Student: How does an antibody grip a surface that mixes greasy methionines and phenylalanines with polar loops? Burying the first is easy, but burying the second costs hydrogen bonds to water.

Tutor: That is the problem posed by this bacterial thioredoxin-like fold domain-containing protein. All structures and binding effects here are calculated predictions, with no laboratory measurement behind them.

Student: The target sequence is: MIKVTLIRPDGCGHCKAVKNTLEDMKAEYPDIVVEEVDMVTKEGQEMVQKYGIMSSPGILINDEFFSMGGATKDQLKEKFDSLK

The starting antibody Fv, our first reference, is: VH: DVQLQESGPSLVKPSQTLSLTCSVTGDSITNLYWSWIRKFPGNRLEYMGFVFYSGSSEYNPSLKSRISITRDTSKNQYYLDLNSVTTEDTATYYCANSKLGYWGQGTLVTVSA VL: DIVLTQSPATLSVTPGNSVSLSCRASQSVYFLLHWYQQKSHESPRLLIKYINQLQSGIPSRFSGSGSGTDFTLSINSVETEDFGMYFCQQAFEQPVTFGGGTKLEIK

Predicted complex (target, then binder):
């Protein structure tokens, strides 16, 4: 299972782009699961602080910090392939 | 505690590349991300960009065509290269950890003919 | 870019008095607002992260408040060691930006 956590505010445009990319990748990686965490909730604030997130969205893959502000398909593919 | 130290030339000529090193002790540069910031004469601070633990970098758009931030995990160091400098790049340059809680001492770089 | 406007630019105070420094953001930065102190010939020092979380080793006379776009750094009973520059910084959106600073000086 590839769990992708997006820590984001409501209405985040970069988050939409990341979600669209992940949806397109599900054909090749069918066990992607996307979880969204609102950054202003208690849980979201704790994650922002834990990882020092300075751009939306914060992106975790299998509960490890991956990126913030977005991710390209190539960046995600490289990471997902390393998990095999 | 984490300690960061900038090193490199204090004088660079216009059109050359400004190259600086940040040496890190007390933490691994494979954790999270690592930043460069500069302070201009007149107390204006500018965030320049960072390098992720993975080696990928993100830059302030105002610098994107001229800046490169890279790392060497075997030396626990990361680097700033700023191409095609002008006198307007004269500043004190700082490296800092991901949460900007630990900063280097800063190094003044003067760009002058 | 998110612009942070600090006011006043210079604040003159007699030690023992209390002061408040303002930081206003051009759009909401939520809780992602930090405060730094910088004394002459020193690196910036993180004072307060996430609006109101006082960093280890920072005296309790410092505090932060605010939300969204309007933020305040307060210093109760200013001491001579407190004089210097103060910067706010947003960490909500790239590029990370800093305010123009407030100089706290002896009256």
């Amino acid at each position: 299972m590839i769990k992708v956590t997006l820590i984001r505010p409501d209405g985040c445009g970069h988050c939409k782009a990341v979600k669209n990319t992940l949806e397109d990748m599900k054909a090749e990686y069918p066990d992607i699961v996307v979880e969204e965490v609102d950054m202003v909730t208690k849980e979201g604030q704790e994650m922002v602080q834990k990882y020092g997130i300075m751009s939306s969205p914060g992106i975790l893959i299998n509960d490890e910090f991956f990126s913030m502000g977005g991710a390209t398909k190539d960046q995600l593919k490289e990471k997902f392939d390393s998990l095999k | 505690d984490v300690q960061l130290q900038e090193s490199g030339p204090s004088l660079v000529k216009p059109s050359q590349t400004l190259s600086l090193t940040c040496s890190v002790t007390g933490d691994s540069i494979t954790n999270l991300y690592w930043s460069w910031i500069r302070k201009f004469p007149g107390n204006r601070l500018e965030y320049m960009g960072f390098v992720f633990y993975s080696g990928s970098s993100e830059y302030n758009p105002s610098l994107k065509s001229r800046i490169s931030i890279t790392r060497d995990t075997s030396k626990n160091q990361y680097y700033l290269d700023l191409n095609s400098v002008t006198t307007e790049d004269t500043a004190t340059y700082y490296c800092a950890n991901s949460k900007l809680g630990y900063w280097g001492q800063g190094t003044l770089v003067t760009v002058s003919a | 870019d998110i612009v942070l406007t600090q006011s006043p630019a210079t604040l003159s105070v007699t030690p023992g008095n209390s002061v408040s420094l303002s930081c206003r953001a051009s759009q909401s930065v939520y809780f992602l607002l930090h405060w730094y102190q910088q004394k002459s010939h020193e690196s910036p020092r993180l004072l307060i992260k996430y609006i109101n979380q006082l960093q280890s080793g920072i005296p309790s006379r410092f505090s932060g408040s605010g939300s969204g776009t309007d933020f305040t750094l307060s210093i109760n009973s200013v001491e001579t060691e407190d004089f210097g520059m103060y910067f706010c910084q947003q960490a909500f959106e790239q590029p990370v930006t800093f305010g123009g600073g407030t100089k706290l000086e002896i009256k």

Tutor: Numbering runs sequentially along each chain. H: and L: mark the antibody's heavy and light chains, and unprefixed residues are the target's.

Student: What about H:Phe50Ser, H:Lys99Arg and L:Phe31Pro?

Tutor: The calculation favors this mutant, which becomes the reference. H:Ser50 gives up the contact with Met68. H:Arg99 keeps lysine's hydrogen bond to the Lys50 backbone but loses the one to Gln49. In light CDR1, L:Pro31 stays against Met39, trading Gln45 and Val48 for Val40. The binder also shifts position, so no single mutation earns the credit.

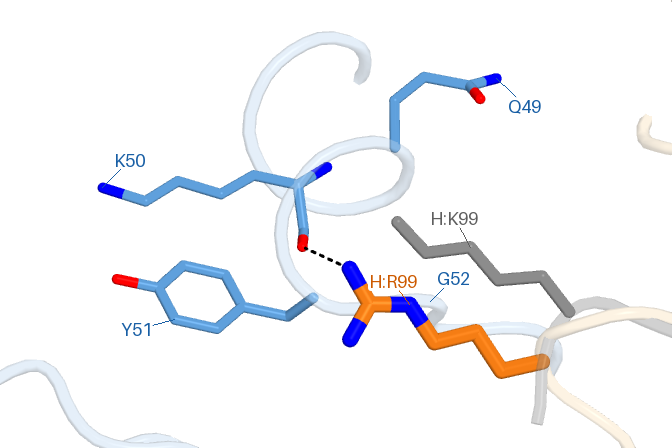
H:Lys99Arg near Gln49 to Gly52, with the old side chain gray, the new one orange and target residues blue. Only one of the repeated predictions is pictured each time, with dashes for its possible hydrogen bonds; the text goes by what most predictions agree on, which may be fewer bonds.

Student: And H:Tyr33Phe, L:Tyr30His and L:Glu93Lys?

Tutor: The predicted effect is strongly negative. Without its hydroxyl, H:Phe33 loses the bond to the Gly52 backbone and touches only Met68. L:His30 merely grazes Val40, where tyrosine rested. Reversing the charge at L:93 removes a hydrogen bond to His14.

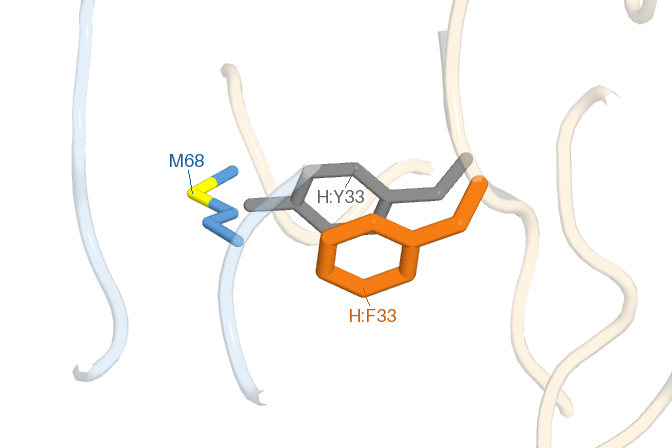
H:Tyr33Phe beside Met68, with the old binder overlaid on the new pose.

Student: H:Arg99Phe with L:Gln53Glu?

Tutor: The modelled interaction gets much weaker. H:Phe99, in heavy CDR3, still meets Gly52 but cannot donate arginine's hydrogen bond to the Lys50 backbone. L:Glu53 loses glutamine's bonds to Gln45 and Gln49. This helix probably needs polar partners that can donate.

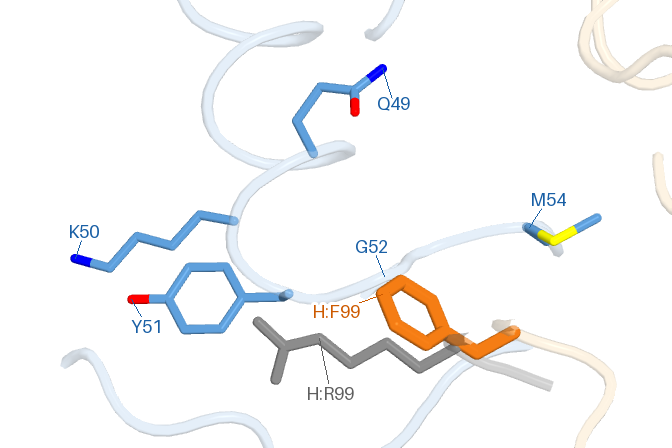
H:Arg99Phe near Gln49 to Gly52 and Met54.

Student: H:Tyr33Phe paired with L:Leu32Trp?

Tutor: It is heavily disfavored by the calculation, and no reliable binding arrangement emerges. L:Leu32 nestles among Pro9, Met39, Ser55 and Ser56, where tryptophan may be too big, though H:33 also loses its hydroxyl.

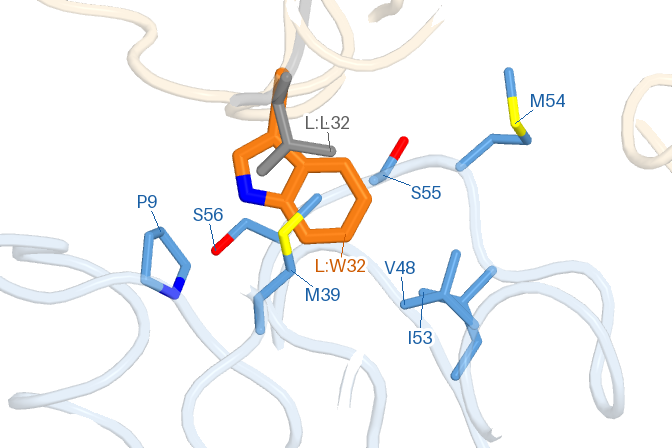
L:Leu32Trp among Pro9, Met39, Ser55 and Ser56.

Student: What of H:Tyr33Lys, H:Ser54Thr and H:Ser57Tyr?

Tutor: The modelled interaction gets stronger, and this becomes the reference. The contacts don't explain why. H:Lys33 keeps Met68 but loses Gly52 and Phe65, H:Thr54 touches Phe66 as serine did, and H:57 bonds to Gln75 through its backbone either way.

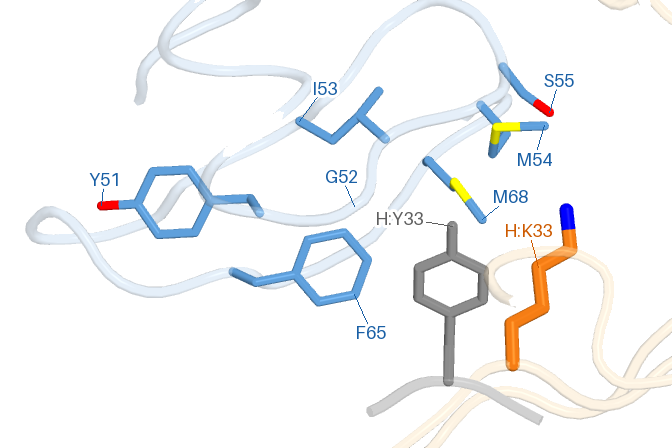
H:Tyr33Lys near Gly52, Phe65 and Met68.

Student: Suppose we revert two, with H:Lys33Tyr and H:Thr54Ser?

Tutor: The predicted effect is neutral, so the reference stays. H:Tyr33 regains Gly52 and Phe65, and H:Ser54 adds a bond to the Phe66 backbone. Only H:Ser57Tyr remains from the previous trio, which suggests it supplied that gain.

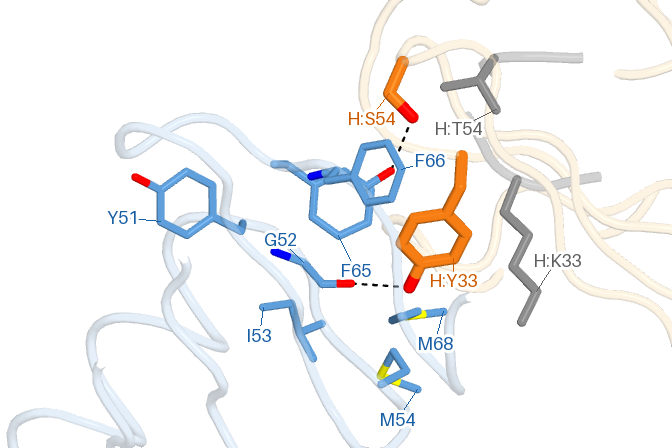
H:Lys33Tyr and H:Thr54Ser near Gly52, Phe65, Phe66 and Met68.

Student: H:Glu58Arg and L:Phe92Lys?

Tutor: The predicted effect is positive, and both are carried forward. H:Arg58 lies along Gly69 and Gly70, where glutamate hardly reached the target. In light CDR3, L:Lys92 loses Gly11, keeps Pro9, Cys12 and Ser56, and adds a bond to the Asp10 backbone. Long, flexible side chains may suit these loops. H:Lys33 also gains Phe65 and a bond to the Tyr51 backbone.

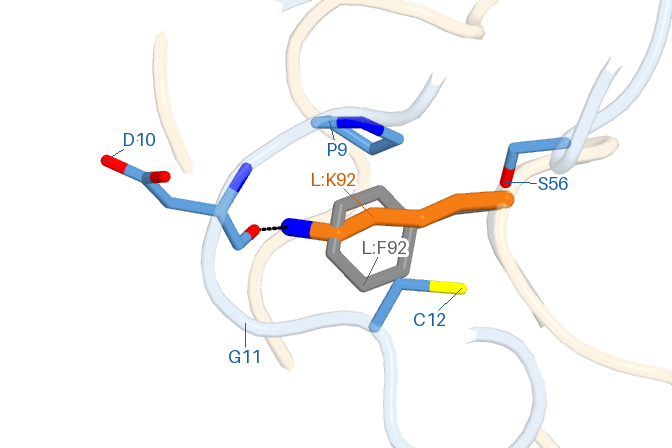
L:Phe92Lys beside Pro9 to Cys12 and Ser56.

Student: H:Tyr53Phe and H:Arg58Leu?

Tutor: The modelled interaction is essentially unchanged, and we keep the reference. H:Phe53 meets Phe65 as tyrosine does, and H:Leu58 keeps Gly69 but not Gly70. Neither the hydroxyl nor the charge seems essential. H:Arg99 also loses its bonds to the target backbone, with no evident net cost.

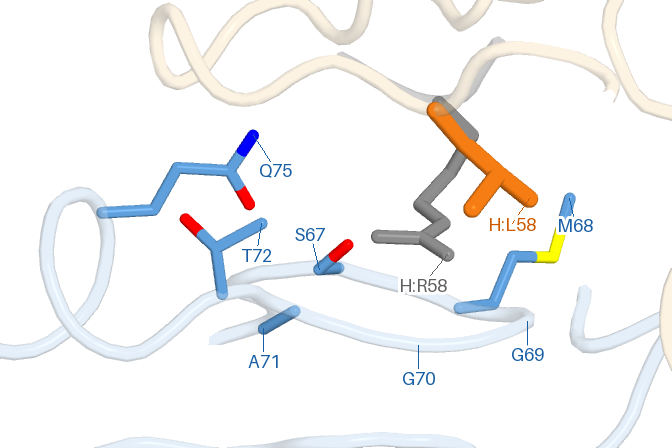
H:Arg58Leu along Ser67 to Thr72 and Gln75.

Student: H:Ser56Tyr, H:Tyr57Leu and H:Arg58Phe, all in heavy CDR2?

Tutor: The calculation disfavors them. H:Tyr56 leaves serine's partners, Phe66 and Ser67, for Asp74 and Gln75. H:57 and H:58 lose steady contact, and H:Lys33 comes away too. The new contacts apparently cannot repay those losses.

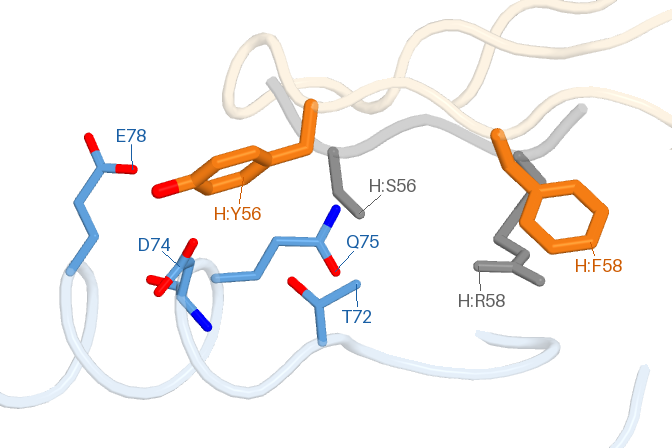
H:Ser56Tyr and H:Arg58Phe near Thr72, Asp74, Gln75 and Glu78, with the old binder overlaid on the new pose.

Student: H:Tyr53Lys, H:Thr54Gly and L:Gln53Glu?

Tutor: Predicted binding gets far weaker. H:Lys53 only brushes Phe65, and H:Gly54 loses threonine's hold on Phe65 and Phe66, probably uncovering this hydrophobic strand. L:Glu53 keeps the bond to Gln49 but not to Gln45.

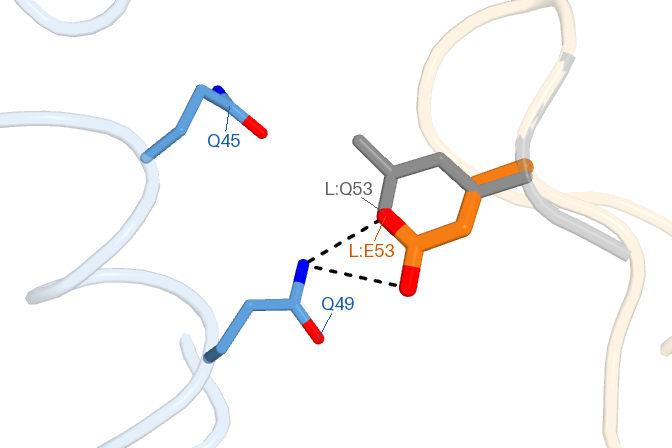
L:Gln53Glu facing Gln45 and Gln49.

Student: H:Tyr53Phe with L:Pro31Ala?

Tutor: The predicted effect is sharply negative, and the binder's placement becomes uncertain. H:Phe53 was tolerated earlier, so suspicion falls on alanine. Proline's ring fits against Pro9, Met39 and Val40 and may also stiffen its own loop.

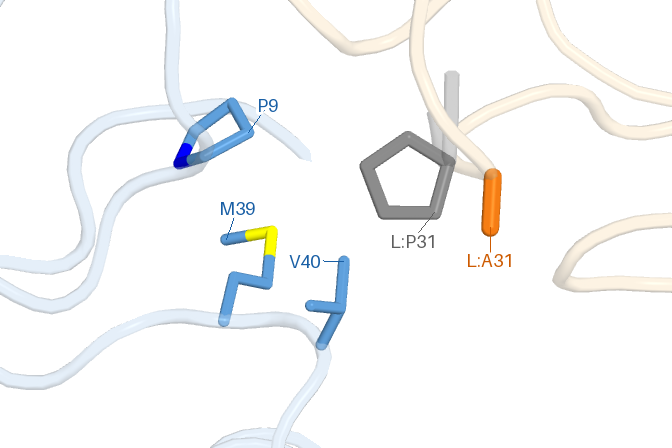
L:Pro31Ala near Pro9, Met39 and Val40, with the mutant overlaid on the reference pose.

Student: H:Phe52Tyr, H:Ser56Tyr and L:Pro31Ile?

Tutor: These are strongly disfavored, with no trustworthy modelled complex. In the reference, H:Phe52 covers Phe65, Ser67 and Met68, and H:Ser56 bonds to Ser67. Added bulk might crowd that strand, but losing the proline could equally be responsible.

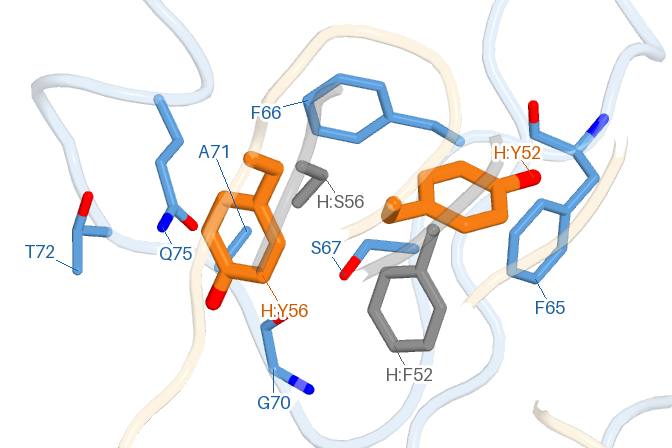
H:Phe52Tyr and H:Ser56Tyr near Phe65 to Ser67 and Gln75, with the mutant overlaid on the reference pose.

Student: H:Lys33Tyr, H:Arg99Phe and L:Lys92Phe?

Tutor: The modelled interaction weakens. H:Tyr33 touches only Met68, and L:Phe92 regains Gly11. Together the aromatics forfeit hydrogen bonds to the backbones of Tyr51, Gln49, Lys50 and Asp10, which may be the cost.

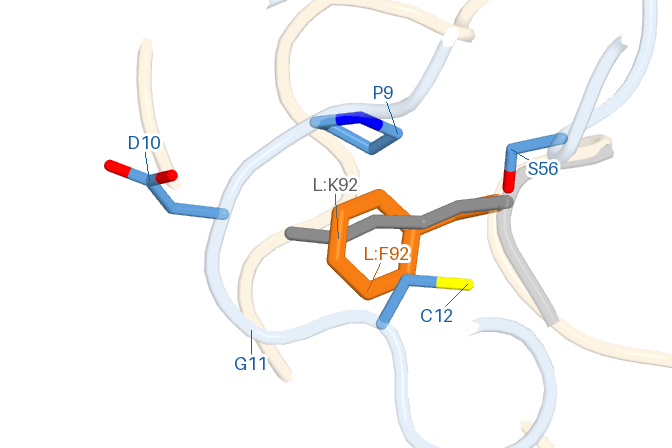
L:Lys92Phe beside Pro9 to Cys12 and Ser56.

Student: L:Leu32Thr, L:Lys49Ile and L:Glu93Asp?

Tutor: The calculation disfavors this by a wide margin. L:Thr32 bonds to Ser56 but abandons Pro9 and Met39. In the framework, L:Ile49 keeps Met54 and loses the bond to Gln49. The shorter L:Asp93 still bonds to His14 but misses Cys12 and Gly13. Reach seems to matter here.

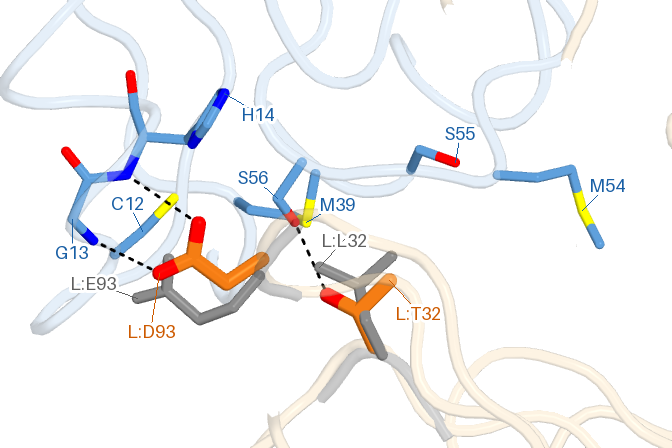
L:Leu32Thr and L:Glu93Asp near Cys12 to His14, Met39 and Ser56.

Student: H:Lys33Tyr, H:Ser56Lys and L:Ala91Leu?

Tutor: The predicted effect is very negative, and the binder finds no dependable position. Tyrosine at H:33 has been tolerated, which points toward the other two. L:Ala91 sits against Ser55 and pairs backbones with Ser56, so leucine may lack room, while lysine replaces the small H:Ser56 beside Phe66.

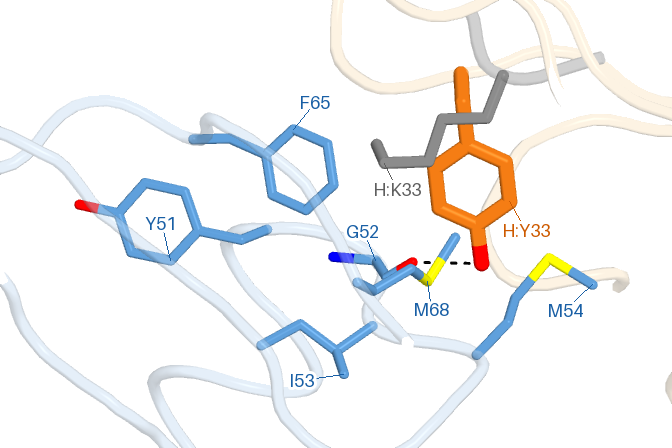
H:Lys33Tyr near Tyr51, Phe65 and Met68.

Student: H:Tyr57Phe, H:Arg58Glu and L:Glu93Thr?

Tutor: Modelled binding gets weaker. All three positions lose steady contact: H:57 with Gln75, H:58 with Gly69 and Gly70, and L:93 with Cys12 to His14. The Gln75 bond came from the backbone, so any role for tyrosine's hydroxyl is presumably indirect.

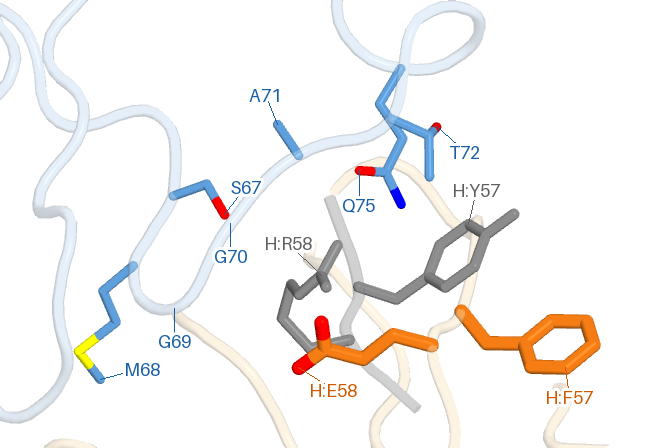
H:Arg58Glu and H:Tyr57Phe near Ser67 to Thr72 and Gln75.

Student: H:Arg99Ile and L:Pro31Lys?

Tutor: This is heavily disfavored by the calculation, with no credible arrangement to inspect. Isoleucine cannot donate arginine's hydrogen bonds, and lysine puts a charge where proline meets a hydrophobic patch. Either could be responsible.

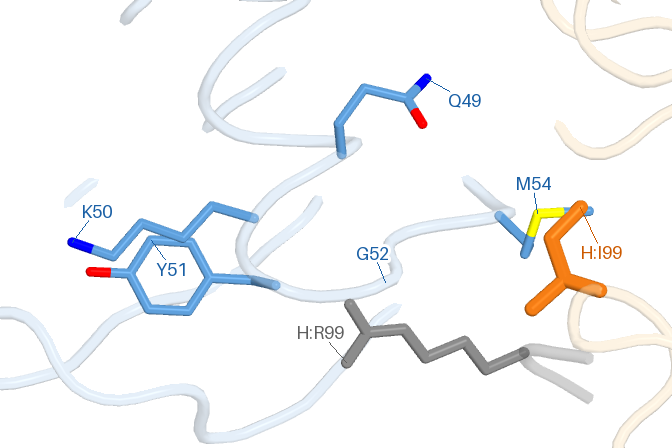
H:Arg99Ile near Gln49 to Gly52 and Met54, with the mutant overlaid on the reference pose.

Student: Which design comes out best overall?

Tutor: The reference carrying H:Tyr33Lys, H:Phe50Ser, H:Ser54Thr, H:Ser57Tyr, H:Glu58Arg, H:Lys99Arg, L:Phe31Pro and L:Phe92Lys. The calculation greatly favors it over the start and models its interface confidently.

Its sequence is: VH: DVQLQESGPSLVKPSQTLSLTCSVTGDSITNLKWSWIRKFPGNRLEYMGSVFYTGSYRYNPSLKSRISITRDTSKNQYYLDLNSVTTEDTATYYCANSRLGYWGQGTLVTVSA VL: DIVLTQSPATLSVTPGNSVSLSCRASQSVYPLLHWYQQKSHESPRLLIKYINQLQSGIPSRFSGSGSGTDFTLSINSVETEDFGMYFCQQAKEQPVTFGGGTKLEIK

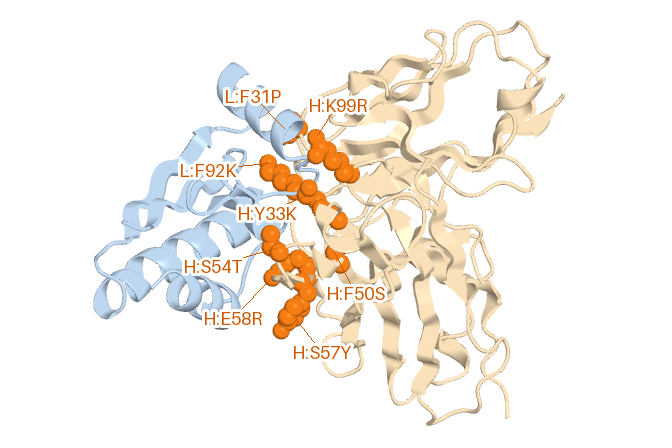
The final complex, with the target pale blue, the binder pale orange and side chains that differ from the start as orange spheres.

Student: So what does this target want from a binder?

Tutor: The predictions favor covering its hydrophobic patches while supplying hydrogen bonds to the backbone around them. L:Pro31 and L:Leu32 fit the Pro9 and Met39 patch. H:Phe52 and an aromatic H:53 cover Phe65, with small polar residues at H:54 and H:56 along the strand and tyrosine at H:57 near Gln75. H:33 accepts lysine or tyrosine, and H:58 arginine or leucine.

At the polar parts, they favor H:Arg99, L:Lys49 and L:Gln53 by the Gln49 helix, L:Lys92 by Asp10, and L:Glu93 reaching His14.

They argue against replacing L:Pro31, resizing L:Leu32, enlarging H:Ser56 or L:Ala91, shortening or reversing the charge of L:Glu93, and putting a hydrophobic residue at H:99 or glutamate at L:53. These mutations all came in combinations, so each individual preference remains an inference.